The target is an S-adenosyl-L-methionine-dependent methyltransferase from the fungal family Trichosporonaceae, or possibly one domain of it.

Target sequence: MDTEVLPAPNTKHVATLHTRLPNGDEVTLLQQAVDADGTRLGTTGTTLWLGAQVLSAYLASAIEFKPNRGRALELGAGVGYLALTVASLGYDVVTSDIEPVVSRVLSPNAAAAPRGCGTIEAREIDWFDAVRAASEESGPSGSKQGGSTSTDPKSSASLALLDAQYDLVVTTDTIYAPEMTPALWAALERAAAPRPGRRTPTVYIGLERRDPRVVDAAMEMGRQRGCTMRRVAHGRVVKALERAGWHWGPEDWEGIEVWKGKWR

The site spans helices and neighboring loops. On the target, the nonpolar Phe128, Val131, Met180 and Pro182 lie among charged residues such as Asp129, Arg132, Asp152 and Glu179.

The binder is a nanobody, starting from this sequence: EVQLVESGGGLVQTGGSLRLSCTASGSLFGLILMGWYRQVPGTQYELVAGIPINGRTRYEDSVKGRFTISRDNAKNTLYLQMNSLKPEDTGMYYCAGVDYRSFTKSWGQGTQVTVSS

Computed backbone of the complex, before any changes:
């Protein structure tokens, strides 16, 4: 019979996950809970998380499929479930994470995308390249030699990807470590803040409210940087999950929030 | 303003090693990204190695495998272990740190590294 879509906590042990996108398309995702010698890896970046599933269901409910819908950027993609969903809506997607996540799971999963969706390009983006670029580029105090800092090739590649034109910028399960949140906002700001000649994309964030103080501080940081995020009403997320046909109880997902915003 | 003070530079022969230290006034917890930069006079400052508060270290291609950046938050100190030094590594080395709220960069005064042939 049909493959049931299980909540991510119930499938983290599976190296080859057979599941469905919200539109019903079957997909196969590599996950890497252990390395080649059987040692358990950190699972944060190499397994599917609930935020990606819930935001995917919401976007598929809120955005009607159209061919050539535009270009999307995903930060912190992990296994790429959300990227596949966004591509299924008609976007051409740049999906990104750091190494080794990109080579281990993201790139292979992107290459296996179902036919008829937009393109998916898996790339490395290090958010700290955006932090470095946003920092003041003056030389050391008291220096007699003058000069600006140079940009290395890896930083240039990340910044070029962040500087491109996007209609949609998405990230899920990336707000959990307060020390990483400023770097996330630096990358989001570079990709989505207004610039001359660039349309301002819509930003969606899917997250688990594990620590209310961490989430509240993260959203306040975004506001202070010019991006006001608003939480999507719980009932709209419930309807989106129902439309996807996922038979989840409240305990399977109720800690997940969907946030939508735009830079001013 | 956080003050950063470097030490450990000096004269060394090709193939030798040096360990640079950078001590911050106060806590490193406010510095989301730290790094070592170097400058040969008349050139741009180049990032040699970067270490975020959490995440992957970054190295300039010419120093990969030879240099190691690390931080010790308990001692408020950033380190650069430089091995297999080459004459082209000669320059003034600067420690820098980026404030997590303002992204303002603070710099040390620099320490000279000279690698003789």
């Amino acid at each position: 019979m049909d493959t049931e879509v299980l909540p991510a906590p119930n499938t983290k042990h599976v190296a080859t996950l057979h599941t469905r996108l919200p539109n019903g398309d079957e997909v196969t995702l590599l996950q890497q809970a252990v390395d080649a010698d059987g040692t358990r890896l950190g699972t944060t970046g190499t397994t599917l998380w609930l935020g990606a599933q819930v935001l995917s269901a919401y976007l598929a409910s809120a955005i009607e499929f159209k061919p050539n819908r535009g270009r999307a950027l995903e930060l912190g993609a992990g296994v790429g479930y959300l990227a596949l969903t966004v591509a299924s809506l008609g976007y051409d997607v740049v999906t990104s994470d750091i190494e080794p996540v990109v080579s281990r799971v993201l790139s292979p999963n992107a290459a296996a995308a179902p036919r008829g969706c937009g393109t998916i390009e898996a790339r490395e983006i290090d958010w700290f390249d955006a932090v470095r670029a946003a920092s003041e580029e003056s030389g050391p105090s008291g220096s007699k030699q003058g000069g600006s800092t140079s940009t290395d090739p890896k930083s240039s590649a990340s910044l070029a990807l962040l500087d491109a034109q996007y209609d949609l910028v998405v990230t899920t399960d990336t707000i959990y470590a307060p020390e990483m949140t400023p770097a996330l906002w630096a990358a989001l700001e570079r990709a989505a803040a207004p610039r001359p000649g660039r349309r301002t994309p819509t930003v969606y964030i899917g997250l688990e409210r594990r620590d209310p103080r961490v989430v509240d501080a993260a959203m306040e940081m975004g506001r202070q940087r010019g991006c006001t995020m608003r939480r999507v009403a719980h009932g709209r997320v419930v309807k989106a999950l129902e439309r996807a046909g996922w038979h989840w109880g409240p305990e399977d997902w109720e800690g997940i929030e969907v946030w939508k915003g735009k830079w001013r | 303003e956080v003050q950063l003070v470097e030490s450990g530079g000096g004269l060394v022969q090709t193939g030798g090693s040096l360990r640079l230290s950078c001590t911050a006034s106060g806590s490193l917890f406010g510095l989301i990204l730290m790094g070592w930069y170097r400058q040969v006079p008349g050139t741009q400052y180049e990032l040699v190695a970067g270490i975020p508060i959490n995440g992957r270290t970054r190295y300039e291609d010419s120093v990969k495998g030879r240099f190691t950046i690390s931080r010790d938050n308990a001692k408020n100190t950033l380190y650069l272990q430089m091995n297999s030094l080459k004459p082209e590594d000669t320059g003034m080395y600067y420690c820098a740190g980026v404030d997590y709220r303002s992204f303002t960069k603070s710099w040390g005064q620099g320490t000279q590294v000279t690698v003789s042939s």

Numbering is sequential along each chain and follows no antibody scheme. The effects on binding are computational predictions from modeled structures, and none has been measured experimentally. Each design is made from, and compared with, the best one so far, called the parent.

The first design puts serine in place of Phe103 in the binder's CDR3 loop, and it ranks far worse. The parent's ring rests against target residues Val131, Ala134, Pro182, Ala186 and Arg225, whereas the variant cannot be placed reliably. A small polar side chain probably leaves this mostly nonpolar surface uncovered.

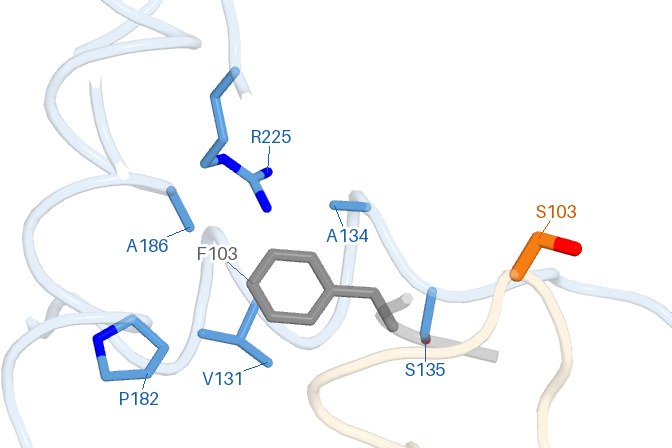
Serine (orange) in place of binder Phe103 (gray), overlaid on the parent's pose, with target residues including Val131, Pro182 and Arg225 in blue. Dashes in these pictures mark polar contacts in a single prediction; the text counts only contacts that most of the models share.

Glutamate in place of Phe103 is predicted to diminish binding sharply. It could in principle pair with the target's Arg225, but no dependable binding arrangement emerges. A complementary charge seems a poor substitute for the ring's broad packing.

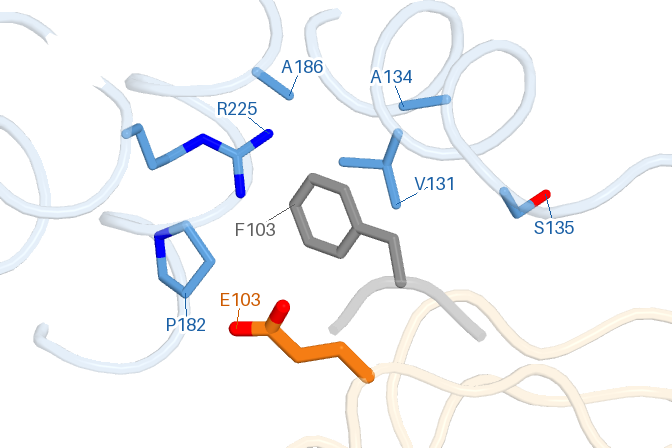
Glutamate in place of Phe103, overlaid on the parent's pose near target Val131, Pro182 and Arg225.

In CDR1, phenylalanine in place of Ile32 is predicted to destabilize the complex greatly. Isoleucine fits against the target's Phe128 and Val131, while the variant's placement is uncertain. Both side chains are hydrophobic, so the ring's size or shape is the likelier problem.

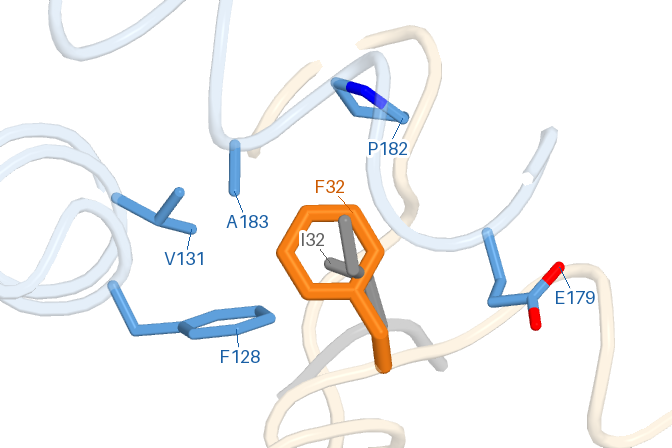
Phenylalanine in place of Ile32, beside target Phe128, Val131 and Pro182.

With tyrosine in place of Val98 in CDR3, the design ranks far worse. Valine touches the target's Ser135, and the variant yields no trustworthy pose. There may be too little room for an aromatic ring.

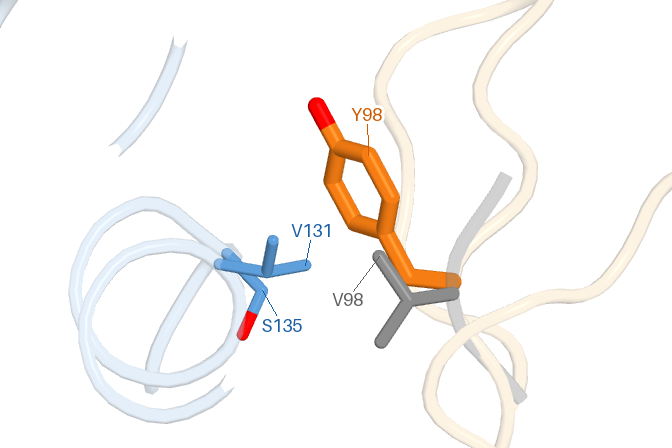
Tyrosine in place of Val98, overlaid on the parent's pose near target Val131 and Ser135.

Valine in place of Ile32 ranks worse. It shortens the side chain that meets the target's Phe128 and Val131 by just one carbon, yet the binding geometry becomes uncertain. Isoleucine's full reach appears to matter.

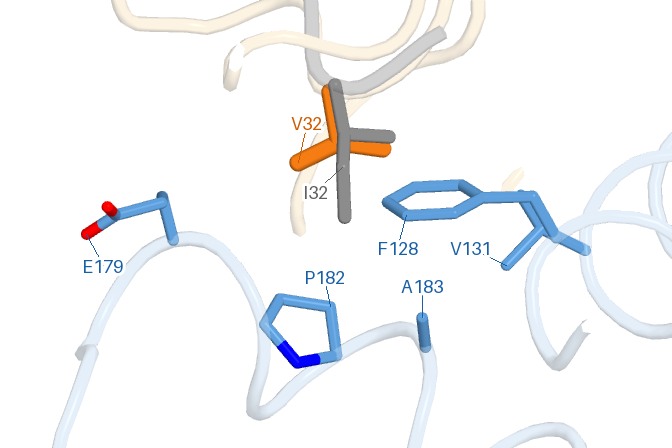
Valine in place of Ile32, beside target Phe128 and Val131.

Next door in CDR1, aspartate in place of Leu33 is predicted to diminish binding severely. Leucine lies against the target's Phe128, Val131 and Arg132, and the variant finds no convincing fit. Burying a carboxylate probably costs more than any attraction to that arginine repays.

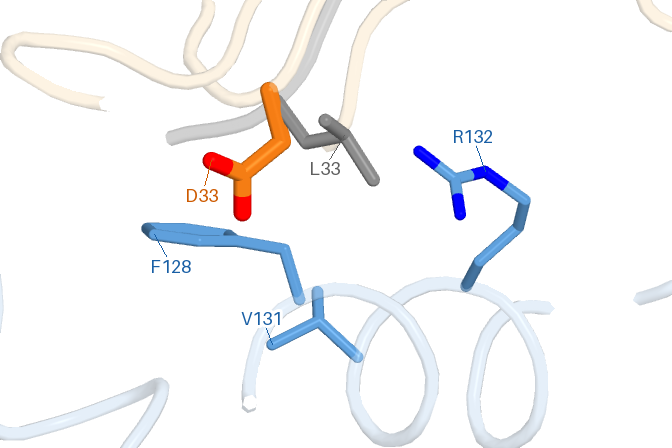
Aspartate in place of Leu33, overlaid on the parent's pose near target Phe128, Val131 and Arg132.

Glutamine in place of Leu33 ranks far worse too, again without a reliable pose. Since glutamine is neutral, charge alone cannot explain both results. The shared loss of leucine's hydrophobic packing is a more plausible cause.

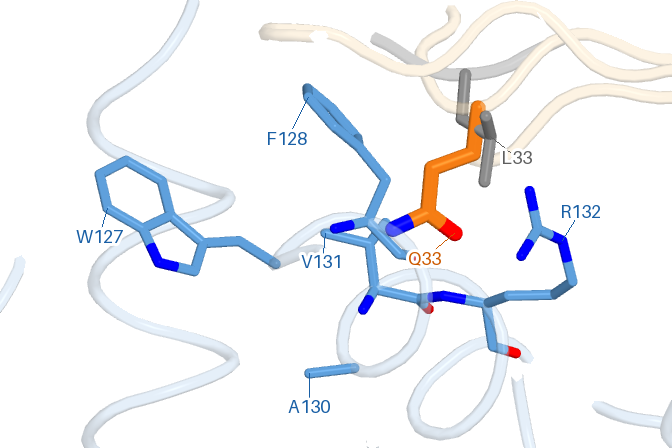
Glutamine in place of Leu33, overlaid on the parent's pose near target Phe128, Val131 and Arg132.

In CDR2, isoleucine in place of Asn54 is predicted to boost binding greatly. Asparagine hydrogen-bonds to the target's Glu179 and rests against it and Met180. Isoleucine keeps that packing without the hydrogen bond, while the binder's Leu33 loses contact with target Phe128. A nonpolar side chain may suit the methionine better, and an exposed hydrogen bond is often worth little because water competes for it. This design becomes the parent.

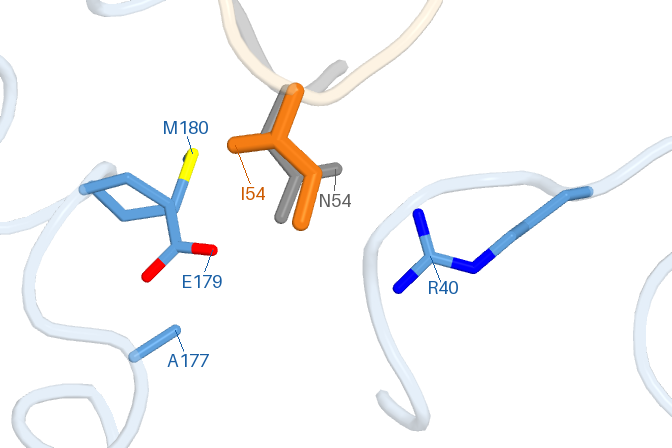
Isoleucine in place of Asn54, beside target Glu179 and Met180.

Leucine in place of Arg58, also in CDR2, ranks about level with the new parent and is not kept. Arginine forms salt bridges with the target's Asp129 and Asp152 and a hydrogen bond to Ser155, but sits near the positive Arg132. Leucine only touches Asp152.

Compensation elsewhere may explain the tie. Binder Arg56 gains salt bridges to target Asp126 and Asp129, and binder Ile53 reaches target Phe128. Against that, Arg56 loses its hydrogen bond to target Glu99, and binder Leu47 and Ile54 part from target Arg132 and Glu179, respectively.

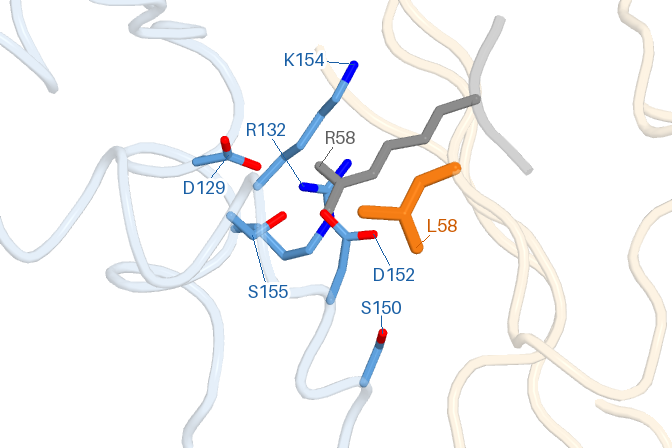
Leucine in place of Arg58, beside target Asp129, Arg132, Asp152 and Ser155.

Tyrosine in place of Arg56 is predicted to destabilize the complex markedly. This CDR2 arginine lies against the target's Glu99, hydrogen-bonds to its backbone and forms a salt bridge with Glu124. The variant cannot be positioned with confidence, perhaps because this acidic patch favors a flexible, positive partner.

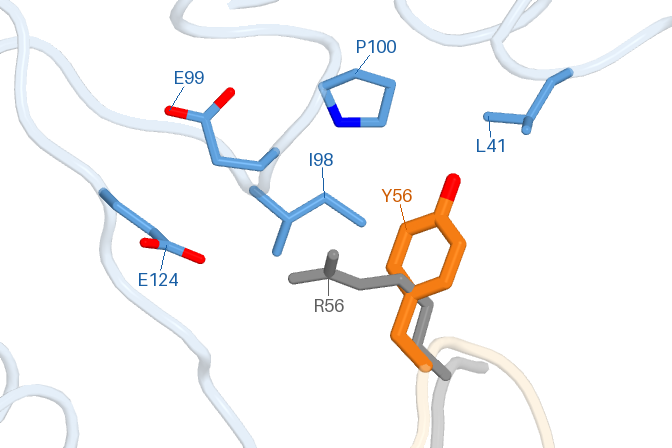
Tyrosine in place of Arg56, beside target Ile98, Glu99 and Glu124.

A design with lysine in place of Pro52 in CDR2 ranks far worse. Proline sits against the target's Phe128, and no clear pose is found with lysine. A long, charged side chain is probably hard to accommodate beside that ring.

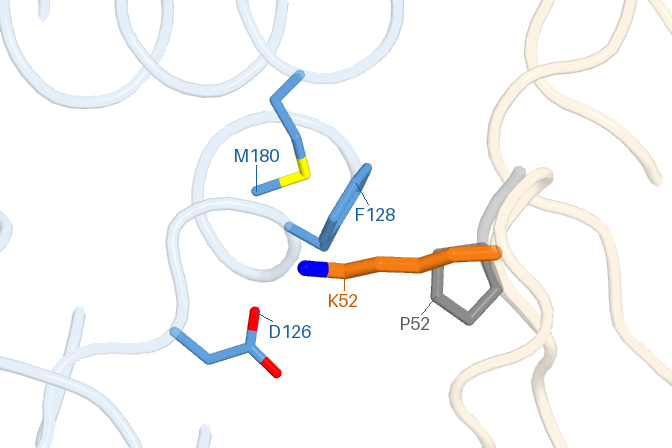
Lysine in place of Pro52, overlaid on the parent's pose near target Asp126, Phe128 and Met180.

Phenylalanine in place of Ile32, now on the parent carrying Ile54, again ranks far worse. Here Ile32 contacts the target's Phe128 and Pro182, and the variant's placement is unresolved. The change in CDR2 has apparently made no room for the ring.

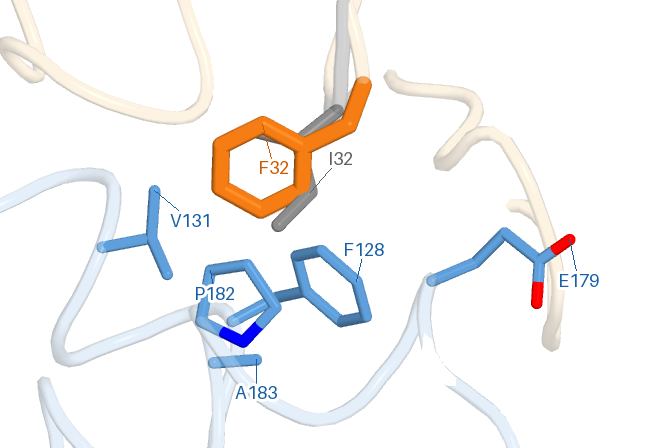
Phenylalanine in place of Ile32, beside target Phe128, Pro182 and Ala183.

Histidine in place of Arg58 is predicted to diminish binding. It touches the target's Asp152 but gives up arginine's salt bridges and hydrogen bond. Binder Ile32 gains contact with target Ala183, and binder Lys64 is no longer near the like charge of target Lys154. Unlike in the leucine design, however, binder Arg56 gains no salt bridges, which may account for the difference.

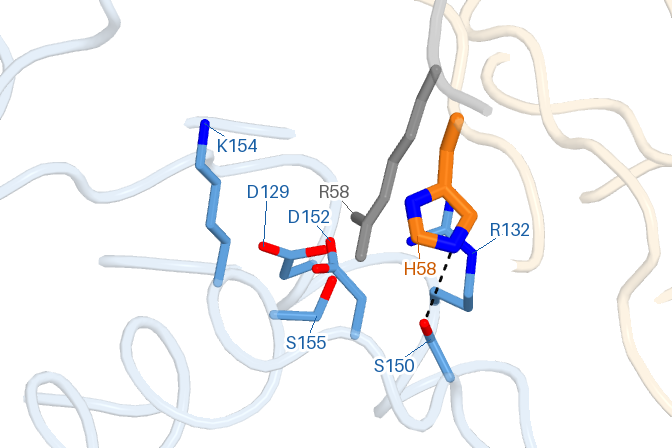
Histidine in place of Arg58, beside target Asp129, Asp152 and Lys154.

Threonine in place of Ile32 is predicted to destabilize the complex greatly, and it gives no credible pose. Threonine branches as isoleucine does, but is shorter and polar, so it probably covers the target's Phe128 and Pro182 poorly.

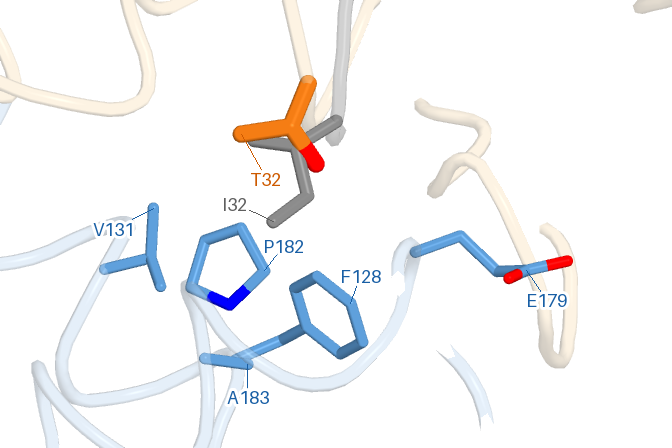
Threonine in place of Ile32, beside target Phe128, Val131 and Pro182.

In CDR3, serine in place of Tyr100 ranks better. Tyrosine hydrogen-bonds to the backbone of the target's Pro178 and leans on Glu179 and Pro182, whereas serine only grazes Pro182. These losses do not explain the gain, although binder Ile32 now reaches target Ala183, so removing the ring may let CDR1 settle closer. The mutation joins Ile54 in the parent.

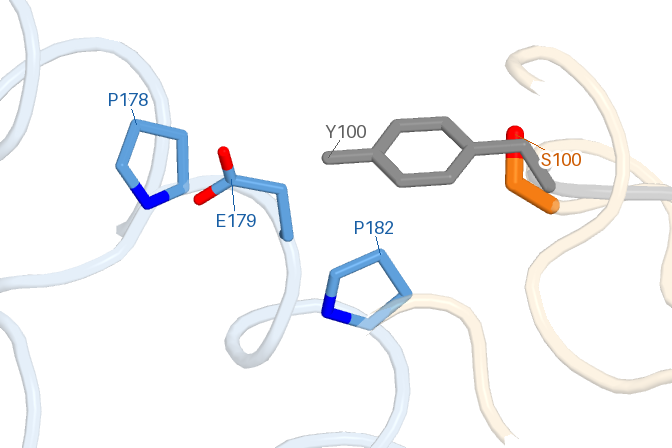
Serine in place of Tyr100, beside target Pro178, Glu179 and Pro182.

Asparagine in place of Pro52 is predicted to stabilize the complex. Like proline, it rests against the target's Phe128. Binder Arg56 gains contact with target Ile98, while binder Ile54 loses contact with target Glu179. The contacts offer no clear cause, but asparagine may free the backbone while remaining more compact than lysine. This mutation is also carried forward.

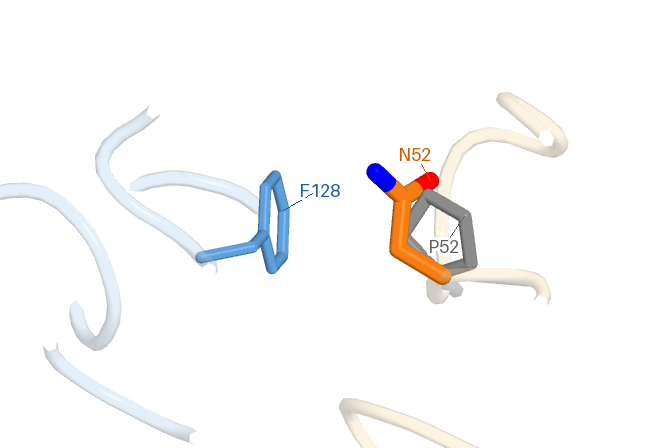
Asparagine in place of Pro52, beside target Phe128.

Isoleucine in place of Thr104 in CDR3 ranks worse. Neither side chain keeps a consistent contact with the target. The binder's framework Tyr45 loses touch with target Gly147, which suggests an indirect effect but leaves the cause unclear.

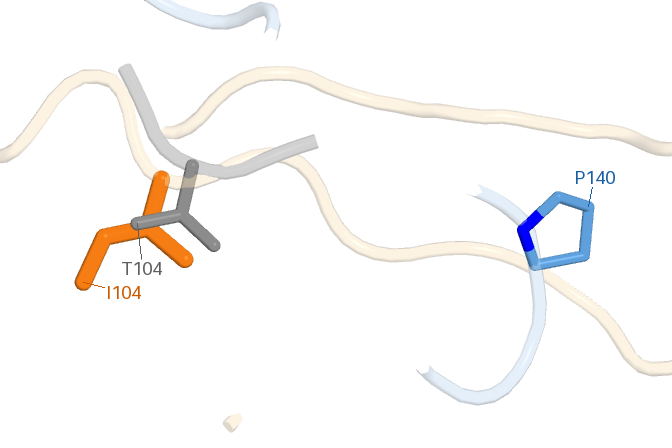
Isoleucine in place of Thr104, with target Pro140.

The best design overall combines isoleucine in place of Asn54, serine in place of Tyr100 and asparagine in place of Pro52. It ranks far better than the starting nanobody, and its interface is predicted with confidence.

Final sequence: EVQLVESGGGLVQTGGSLRLSCTASGSLFGLILMGWYRQVPGTQYELVAGINIIGRTRYEDSVKGRFTISRDNAKNTLYLQMNSLKPEDTGMYYCAGVDSRSFTKSWGQGTQVTVSS

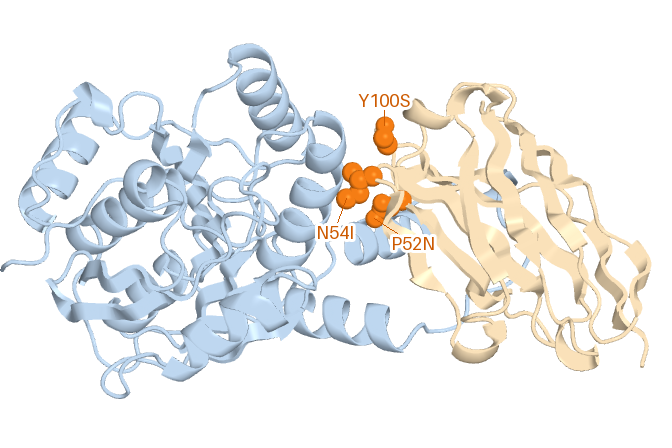
The whole final complex, with the target pale blue, the binder pale orange and its changed side chains Asn52, Ile54 and Ser100 as orange spheres.

Against this target, the predictions favor closely fitted hydrophobic cover for the surface around Phe128, Val131 and Pro182. The binder supplies it through the aromatic Phe103 and the aliphatic Ile32 and Leu33, with Ile54 extending it to target Met180. The predictions also favor compact side chains nearby: asparagine at binder position 52, valine at 98 and serine at 100.

Toward the target's acidic residues, the models prefer arginine to tyrosine at binder position 56, although its salt bridge is absent from the final interface. Position 58 accepts arginine or leucine better than histidine. The changes the models disfavor are polar or charged residues at 33 and 103, larger, smaller or more polar replacements for Ile32, lysine at 52, tyrosine at 98 and isoleucine at 104.